# Mutating a minibinder against a bacterial acyl-CoA hydrolase

The target was a bacterial acyl-CoA hydrolase: MTNRLIRPVEIYLNTPPPDPDTPRPVRDSQVTFADLAEPQSQNVAGTLFGGVLLGFIDRAAAFCAMKHAGRPVVTKSFDEVEFNEPIYIGELVIAHASVNFTGQTSMEIGVKVFAQNPITGVERHTNTCYATFVALDDKGRPARVPGIIPETADEKRRNEAGRQRREERLNRSRKRTRG

The starting design was a minibinder of 94 residues: SVEEEAAEVIDEVEAYAREFEEMGVTAQGFAYALMRQFGPNASLRMDEDGNLVLDILYENDDGSETTFVVRAAPDGEVEISALGRTRTLRMRPN

Co-folded model of the target and the binder:
């Protein structure tokens, strides 16, 4: 048996993936993840390490992307993330992930993060993150994803904002290649 | 040997980095992708310079463990190290 460190994505398609020509409502892939900020994950100030939070956010976003695409995904990029609102040990970390925008094979996932006092239930919004994922076929190549159907005013606004962020990312890429 | 196994792992990580770079994956996106690949055997942190640092526990054929460290900079640099060996490669920046 070959023991590989990094395996090609193993895709066992017991059901067909969704038709990429049929858009799907945004609500069908929305997810909420929650986890407790534990003492072993704290920095010296008693707040959650940023890397632990980033891993949590990536996992929530990846799950949302996989639900939308019906396929495994890889993280392509995160937009710059600022952790200006600390999350304290003992708080519940809550991530709400939703698809903002789709390209041909890519998806921008928005993740809203809240810290909740588990005793009082009081929540505060700590940050919003945007990550881009690429869906994979059974050979590990980029695969087409369905479009989305934004239904609420917030979803429509996020879709337009996601398009604009994609344009900004493309513009940054062009600037880097001119040197 | 454990040293040869580490060198093979580093080569494999580099090969994956090249594949992912062709798909437009950034250096830091690659660190996230590796984190999910290794599941409970990987931990992610951010250093003072904004690099993502991924510690991977790898079980060698003889049952011992080697820790691989992957450092992914916002500017596209990826550094892979284990057992005193270091490999540096270039991926897309943020």

All structures and binding outcomes described here were predicted by computer, not measured.

Round 1. Once Tyr58 to Lys was introduced in the binder's second strand, the predicted interaction with the target grew stronger than that of the starting design. The tyrosine had only grazed Asn3, near the target's N-terminus, and the lysine made similarly faint contact with target Leu5. Trading one marginal contact for another did not explain the gain. Lys58 was carried forward, and this design became the baseline.

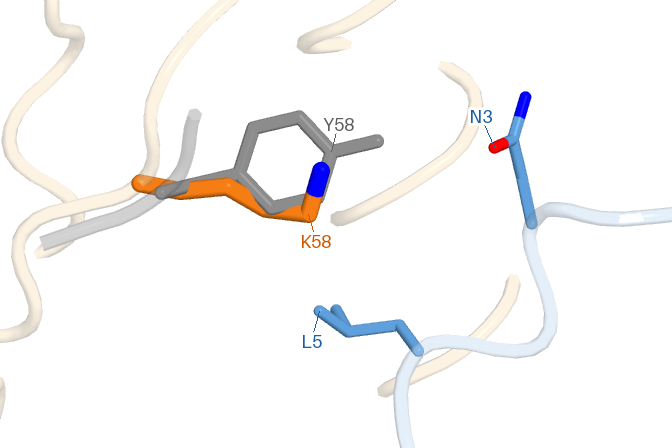
Tyr58 to Lys beside target Asn3 and Leu5, with the old side chain in gray, the new one in orange and the target's residues in blue. Each close-up shows one of several predicted models, with close polar atoms joined by dashes; the text goes by what most predictions agree on, which may be fewer bonds.

Round 2. With Pro93 to Asp, in its C-terminal tail, the binder was predicted to hold the target about as tightly as the baseline did. The proline had rested against Arg176, in a helix of the target. The aspartate kept that contact and added a salt bridge to the same arginine. Pairing opposite charges costs both partners some of their contact with water, which may be why the bridge brought no clear benefit. Pro93 stayed.

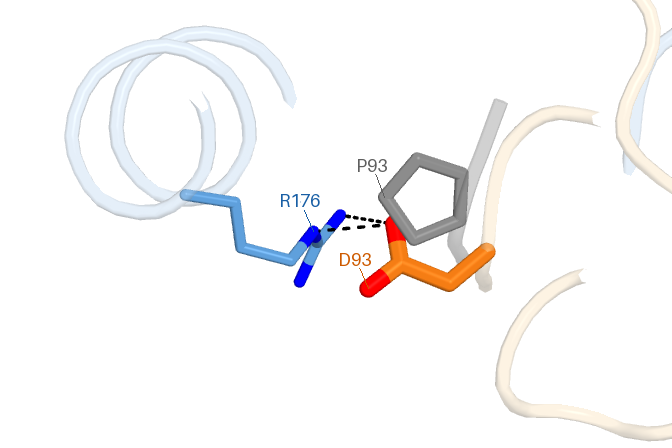
Pro93 to Asp, shown with target Arg176.

Round 3. Val13 to Leu, in the binder's first helix, registered as probably neutral for predicted affinity. Valine had packed against target Ile6, whereas the longer leucine lay against the neighboring Leu5. One hydrophobic contact with the target's N-terminal loop thus replaced another, apparently an even trade. The baseline kept its valine.

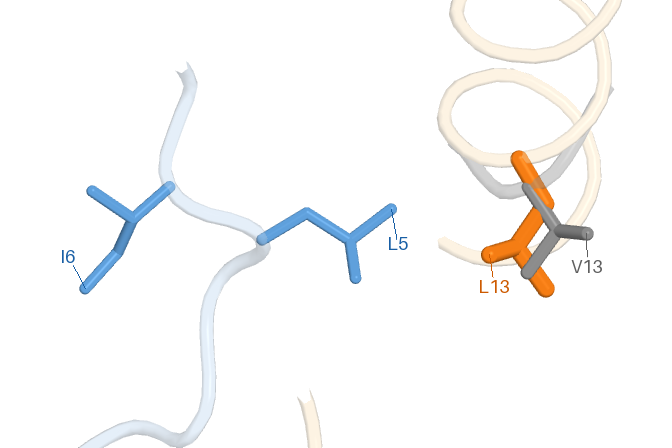
Val13 to Leu, with target Leu5 and Ile6.

Round 4. Modeling suggested that, upon mutation of Tyr16 to Asp in the first helix, the binder lost affinity. The tyrosine had packed against target Arg4, Ile6 and Arg7, with hydrogen bonds to Arg4 and to the backbone of the other two. Aspartate instead formed a salt bridge with Arg4 and a hydrogen bond to the backbone of target Leu5, while binder Glu12 lost its own bond to that backbone. The new polar contacts probably could not replace the broad surface of an aromatic ring, and the mutation was dropped.

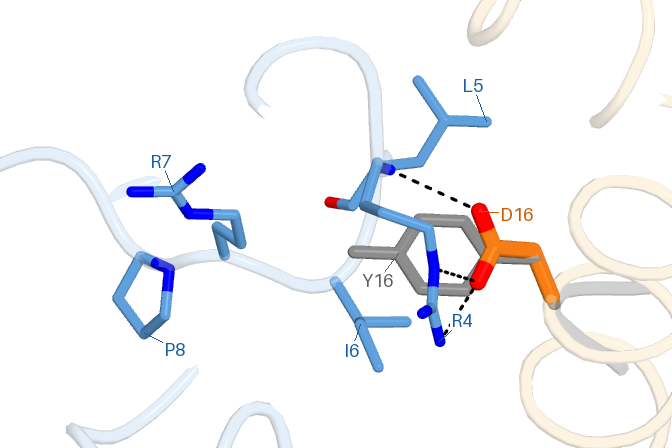
Tyr16 to Asp, with the target's stretch from Arg4 to Pro8.

Round 5. For Val13 to Trp, the predicted affinity was essentially unaltered. The tryptophan gave up valine's contact with target Ile6 and found no lasting partner, and binder Glu12 lost contacts with target Arg4 and Leu5. Elsewhere, binder Val25 gained packing against target Val74, as did binder Leu34 against target Leu5. These shifts may have canceled out, although the similar showing of three different side chains also suggested that little depended on this position. Val13 remained.

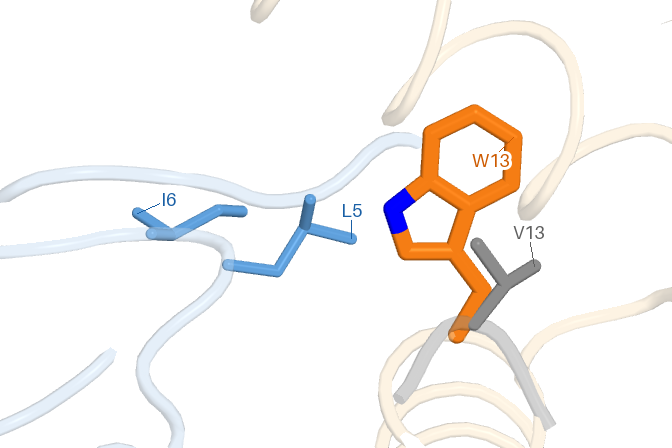
Val13 to Trp, with target Leu5 and Ile6.

Round 6. Phe20 to Leu, in the first helix, was evaluated next, and this binder was predicted to bind far more strongly than the baseline. Both side chains packed against Val74, in a strand of the target, and the only other change was the loss of a hydrogen bond from binder Tyr16 to the backbone of target Ile6. The contacts alone did not account for so large a gain. One possibility is that the smaller, branched leucine fitted against the valine more comfortably than a rigid ring. Leu20 joined Lys58 in the baseline.

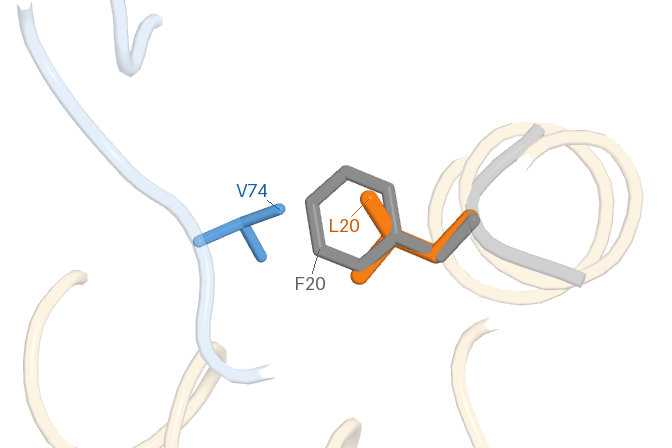
Phe20 to Leu, shown with target Val74.

Round 7. Once Val25 to Glu was introduced, in the loop after the binder's first helix, the predicted interaction weakened sharply. Valine had packed against target Lys76, so a negative charge might have seemed a good match. However, the variant could not be placed on the target with confidence, leaving its contacts unknown. A charged group may have been hard to accommodate right beside binder Thr26, whose backbone paired with that of Lys76 in the baseline. Val25 was retained.

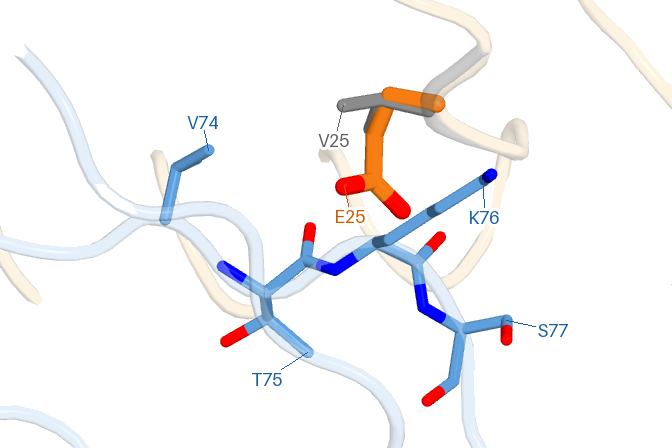
Val25 to Glu, with the variant laid onto the earlier design's pose beside target Val74, Thr75, Lys76 and Ser77.

Round 8. With Tyr32 to Leu, in its second helix, the binder was predicted to hold the target more tightly. Tyrosine had contacted target Leu54, Asp58, Thr75 and Phe78. Leucine kept all of these but Leu54, which was picked up by binder Leu52. A compact nonpolar side chain may have suited this partly hydrophobic patch while letting another part of the binder settle against it. Leu32 was carried forward.

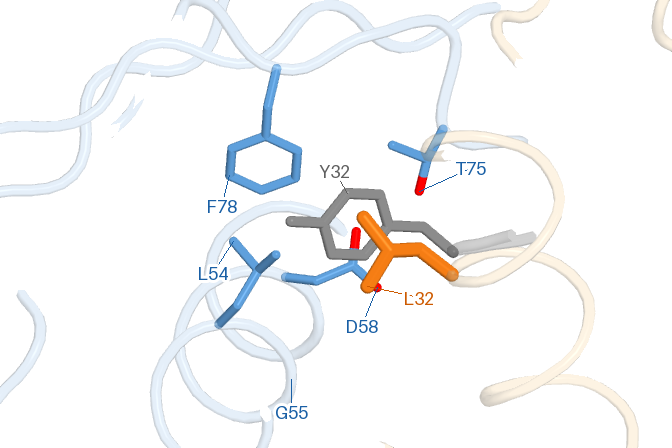
Tyr32 to Leu among target Leu54, Gly55, Asp58, Thr75 and Phe78.

Round 9. Leu32 to His, at the same binder position, came back as a predicted loss of affinity. Histidine touched the same target residues as leucine, namely Asp58, Thr75 and Phe78, while the contact with target Leu54 passed from binder Leu52 to Leu44. With the partners unchanged, the difference probably lay in shape and polarity. Both tyrosine and histidine offer a flat ring with polar atoms, and both fared worse here than the aliphatic leucine, which stayed.

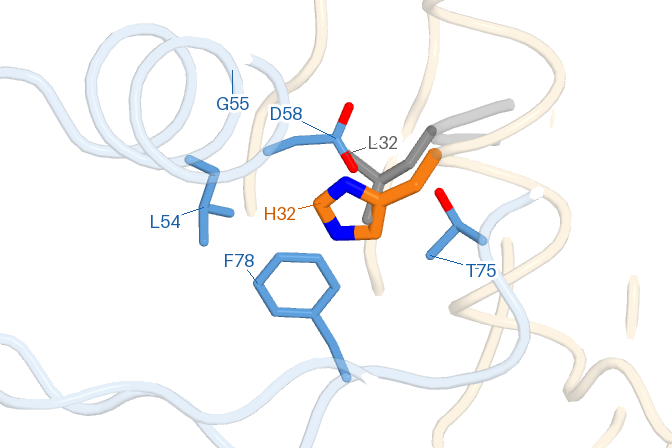
Leu32 to His among target Leu54, Gly55, Asp58, Thr75 and Phe78.

Round 10. Modeling suggested that Ala33 to Thr, in the second helix, raised the binder's affinity. Alanine had scarcely reached target Val74 and Thr75. Threonine packed against Val74 and formed a hydrogen bond to the backbone of Thr75. Farther away, binder Val13 gained a contact with target Ile6 as binder Gln37 lost one. Threonine carries both a methyl and a hydroxyl group, which likely suited a strand offering a hydrophobic side chain next to an available backbone group. Thr33 entered the baseline.

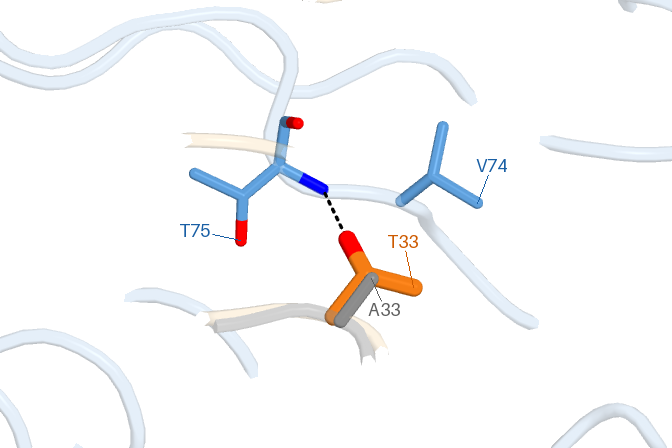
Ala33 to Thr, with target Val74 and Thr75.

Round 11. For Thr26 to Ser, in the loop between the binder's helices, the expected affinity was about the same. Serine preserved both the backbone pairing with target Lys76 and the additional hydrogen bond to that residue's backbone. Lacking threonine's methyl group, it no longer packed against target Ser77, and binder Met35 also lost touch with target Arg59. The hydrogen bonds therefore seemed more likely than the packing to be this position's contribution. Thr26 was kept.

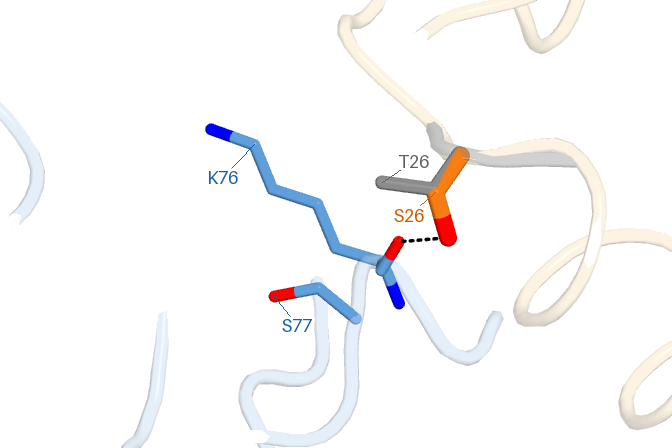
Thr26 to Ser, with target Lys76 and Ser77.

Round 12. When Leu44 to Ile was evaluated in the first strand, the binder was predicted to bind about as strongly as the baseline. Each isomer only brushed target Gly51, Val52 and Gly55, so moving the side chain's branch point probably changed little at the interface. Binder Leu32 gained packing with target Leu54, and the backbone of binder Asn94 gained a hydrogen bond to target Arg176, without evident benefit. Leu44 remained.

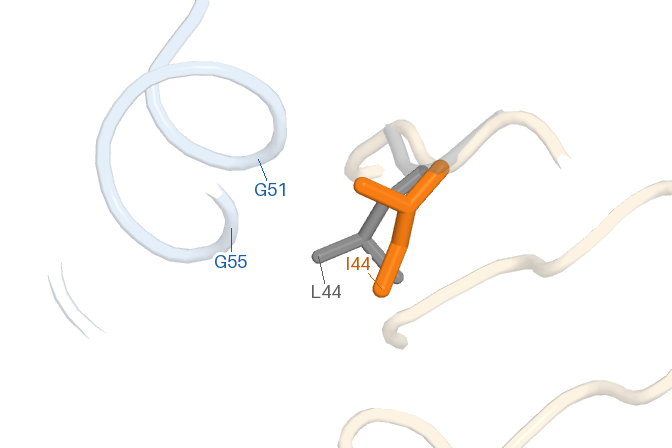
Leu44 to Ile, with target Gly51 and Gly55.

Round 13. Once Arg45 to Lys was introduced, one step along the same binder strand, the modeled interaction persisted much as before. Both residues are long and positively charged, and both made only glancing contact with target Gly51. The hydrogen bond between the backbone of binder Asn94 and target Arg176 appeared here too. A conservative swap at the fringe of the interface presumably had little to act on, and it was not adopted.

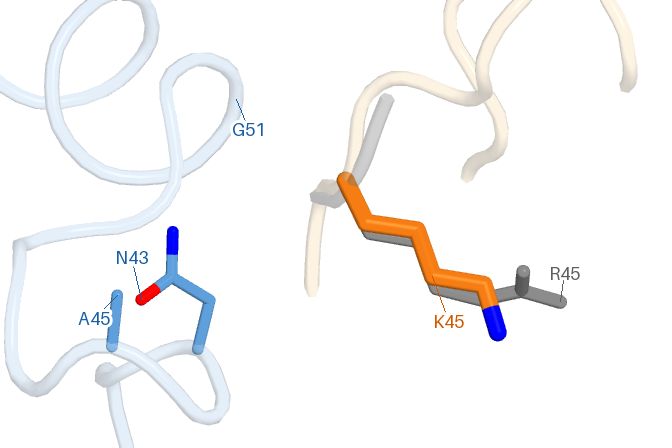
Arg45 to Lys, with target Asn43, Ala45 and Gly51.

Round 14. With Asn94 to Trp, at its last residue, the binder was expected to hold the target much as the baseline did. Despite its size, tryptophan hardly engaged target Arg176, just like the asparagine before it. Elsewhere, binder Gln28 gained packing against target Phe78 and a hydrogen bond to its backbone, and binder Leu32 reached target Leu54. Against that, binder Val13 and Thr26 lost their packing with target Ile6 and Ser77, respectively. The rearrangements seemed to balance, and Asn94 stayed.

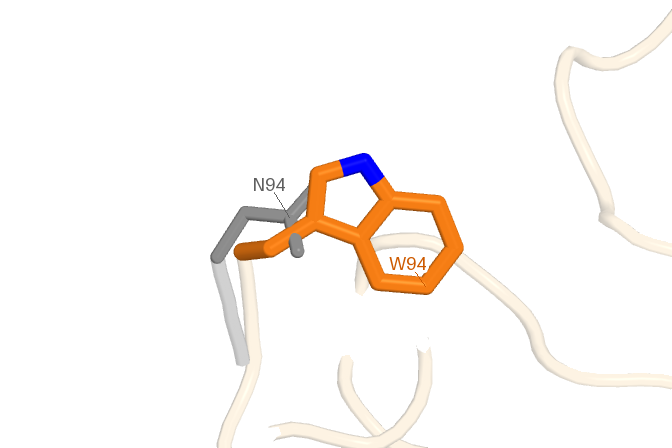
Asn94 to Trp, with no target residue near enough to be drawn.

Round 15. Lys58 to Trp, in the binder's second strand, registered as making little difference to predicted affinity. In the current baseline the lysine packed against target Leu5, and tryptophan did the same, while binder Val13 lost its contact with target Ile6. Either the hydrocarbon stem of lysine or an indole ring could apparently serve as the leucine's partner. This also argued against positive charge or smaller size as a simple explanation for lysine's earlier advantage over tyrosine. Lys58 was retained.

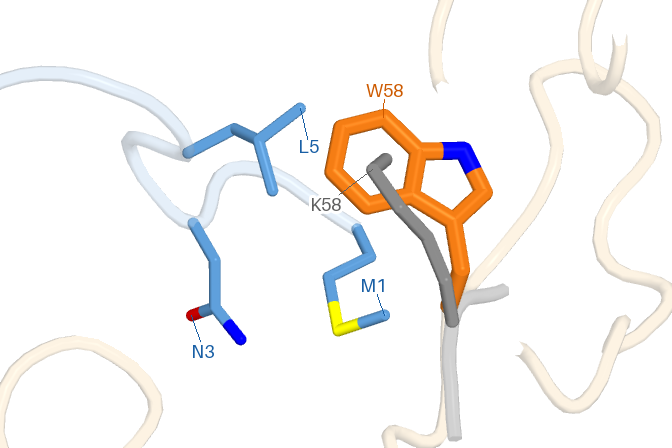
Lys58 to Trp, with target Met1, Asn3 and Leu5.

Round 16. Modeling suggested that, upon mutation of Phe38 to Asn in the second helix, the binder retained its affinity. Phenylalanine had leaned on target Ile6. Asparagine instead packed against target Leu5 and hydrogen-bonded to its backbone, and binder Ile56 also gained contact with that leucine. Loops often leave backbone groups free for a polar partner, which may have helped make up for the missing ring. With no clear advantage to the change, Phe38 stayed.

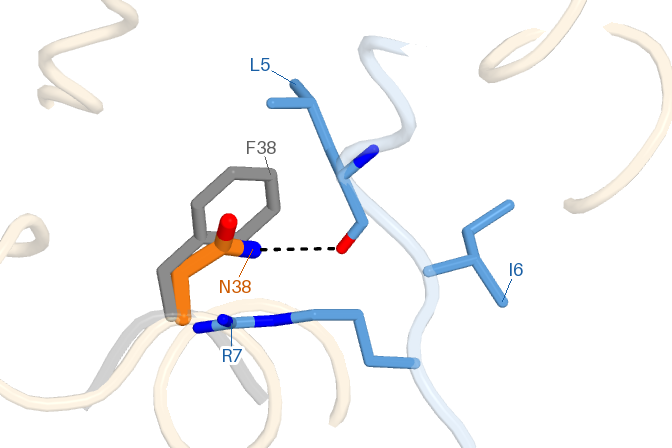
Phe38 to Asn, with target Leu5, Ile6 and Arg7.

Round 17. For Met23 to Trp, toward the end of the binder's first helix, the computed affinity was roughly unchanged. Methionine had nestled against the hydrophobic target residues Val134, Leu136 and Pro142. Tryptophan kept Pro142 but exchanged the others for Gly140 and Arg141, in the same target loop as the proline. The bulky ring seemed to find a different surface of similar value, and the baseline kept Met23.

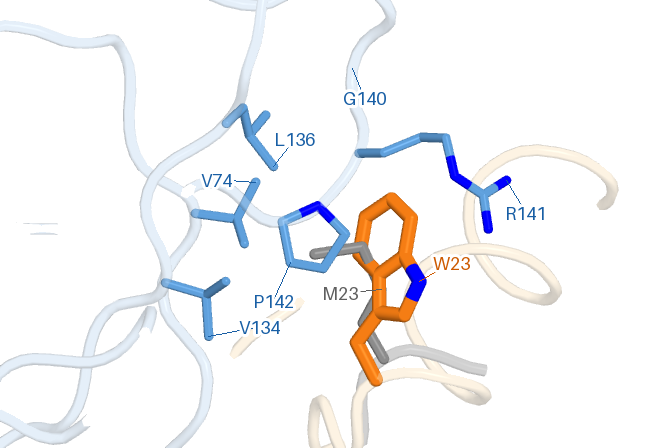
Met23 to Trp, with target Val74, Val134, Leu136, Gly140, Arg141 and Pro142.

Round 18. Met35 to Ser was evaluated in the second helix, and this binder was predicted to bind about as strongly as the baseline. Methionine had lain along a target helix, touching Gly55, Asp58 and Arg59, whereas the short serine made no consistent contact with the target. Binder Leu32 gained packing against target Leu54, which may have compensated, or the methionine may have contributed less than its contacts implied. Met35 was kept.

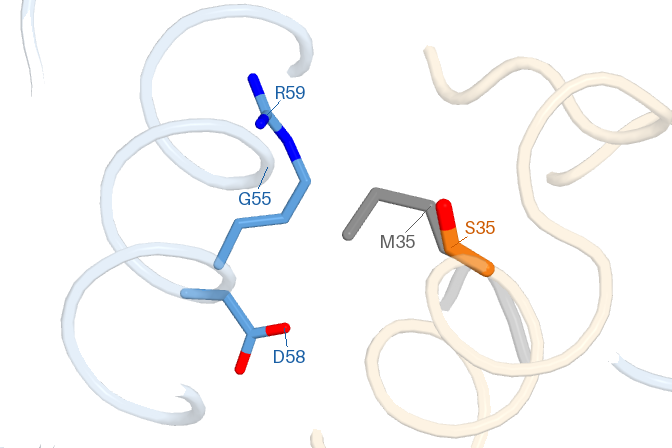
Met35 to Ser, with target Gly55, Asp58 and Arg59.

The best design overall was the baseline reached in round 10, which combined Tyr58 to Lys, Phe20 to Leu, Tyr32 to Leu and Ala33 to Thr. It was predicted to bind far better than the starting design, and its interface was modeled with confidence.

Its sequence was: SVEEEAAEVIDEVEAYARELEEMGVTAQGFALTLMRQFGPNASLRMDEDGNLVLDILKENDDGSETTFVVRAAPDGEVEISALGRTRTLRMRPN

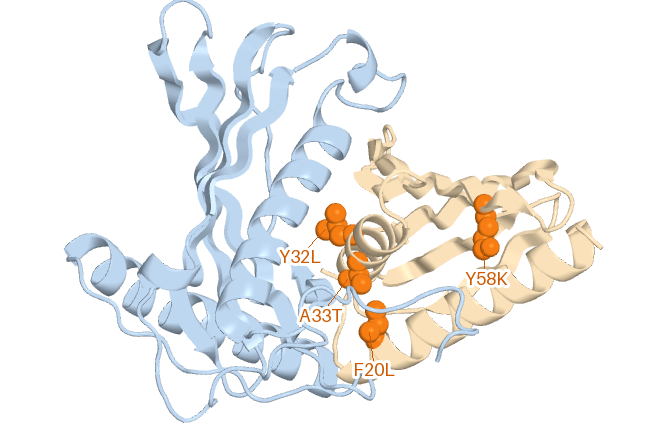
The whole final complex, with the target in pale blue, the binder in pale orange and the side chains that differ from the start as orange spheres.

Taken together, the predictions favored compact, uncharged side chains against the target strand running from Val73 to Phe78. On the binder, that meant leucine at position 20 against target Val74, leucine at 32 against target Asp58, Thr75 and Phe78, and threonine at 33 to combine packing with a hydrogen bond to the strand's backbone. In the binder's loop, valine was favored at 25, and either threonine or serine at 26 maintained the bonds to target Lys76. Binder Arg36 formed a salt bridge with target Asp58 and hydrogen bonds to the same strand, though its importance was never tested by mutation.

Along the target's N-terminal loop, the predictions favored tyrosine over aspartate at binder position 16 and lysine over tyrosine at 58, where tryptophan did about as well as lysine. Binder positions 13, 23, 35, 38, 44, 45, 93 and 94 tolerated the substitutions tried, with no clear reward for extra bulk or a new salt bridge. The choices the predictions advised against were the rings tried at binder positions 20 and 32, aspartate at 16 and, above all, glutamate at 25.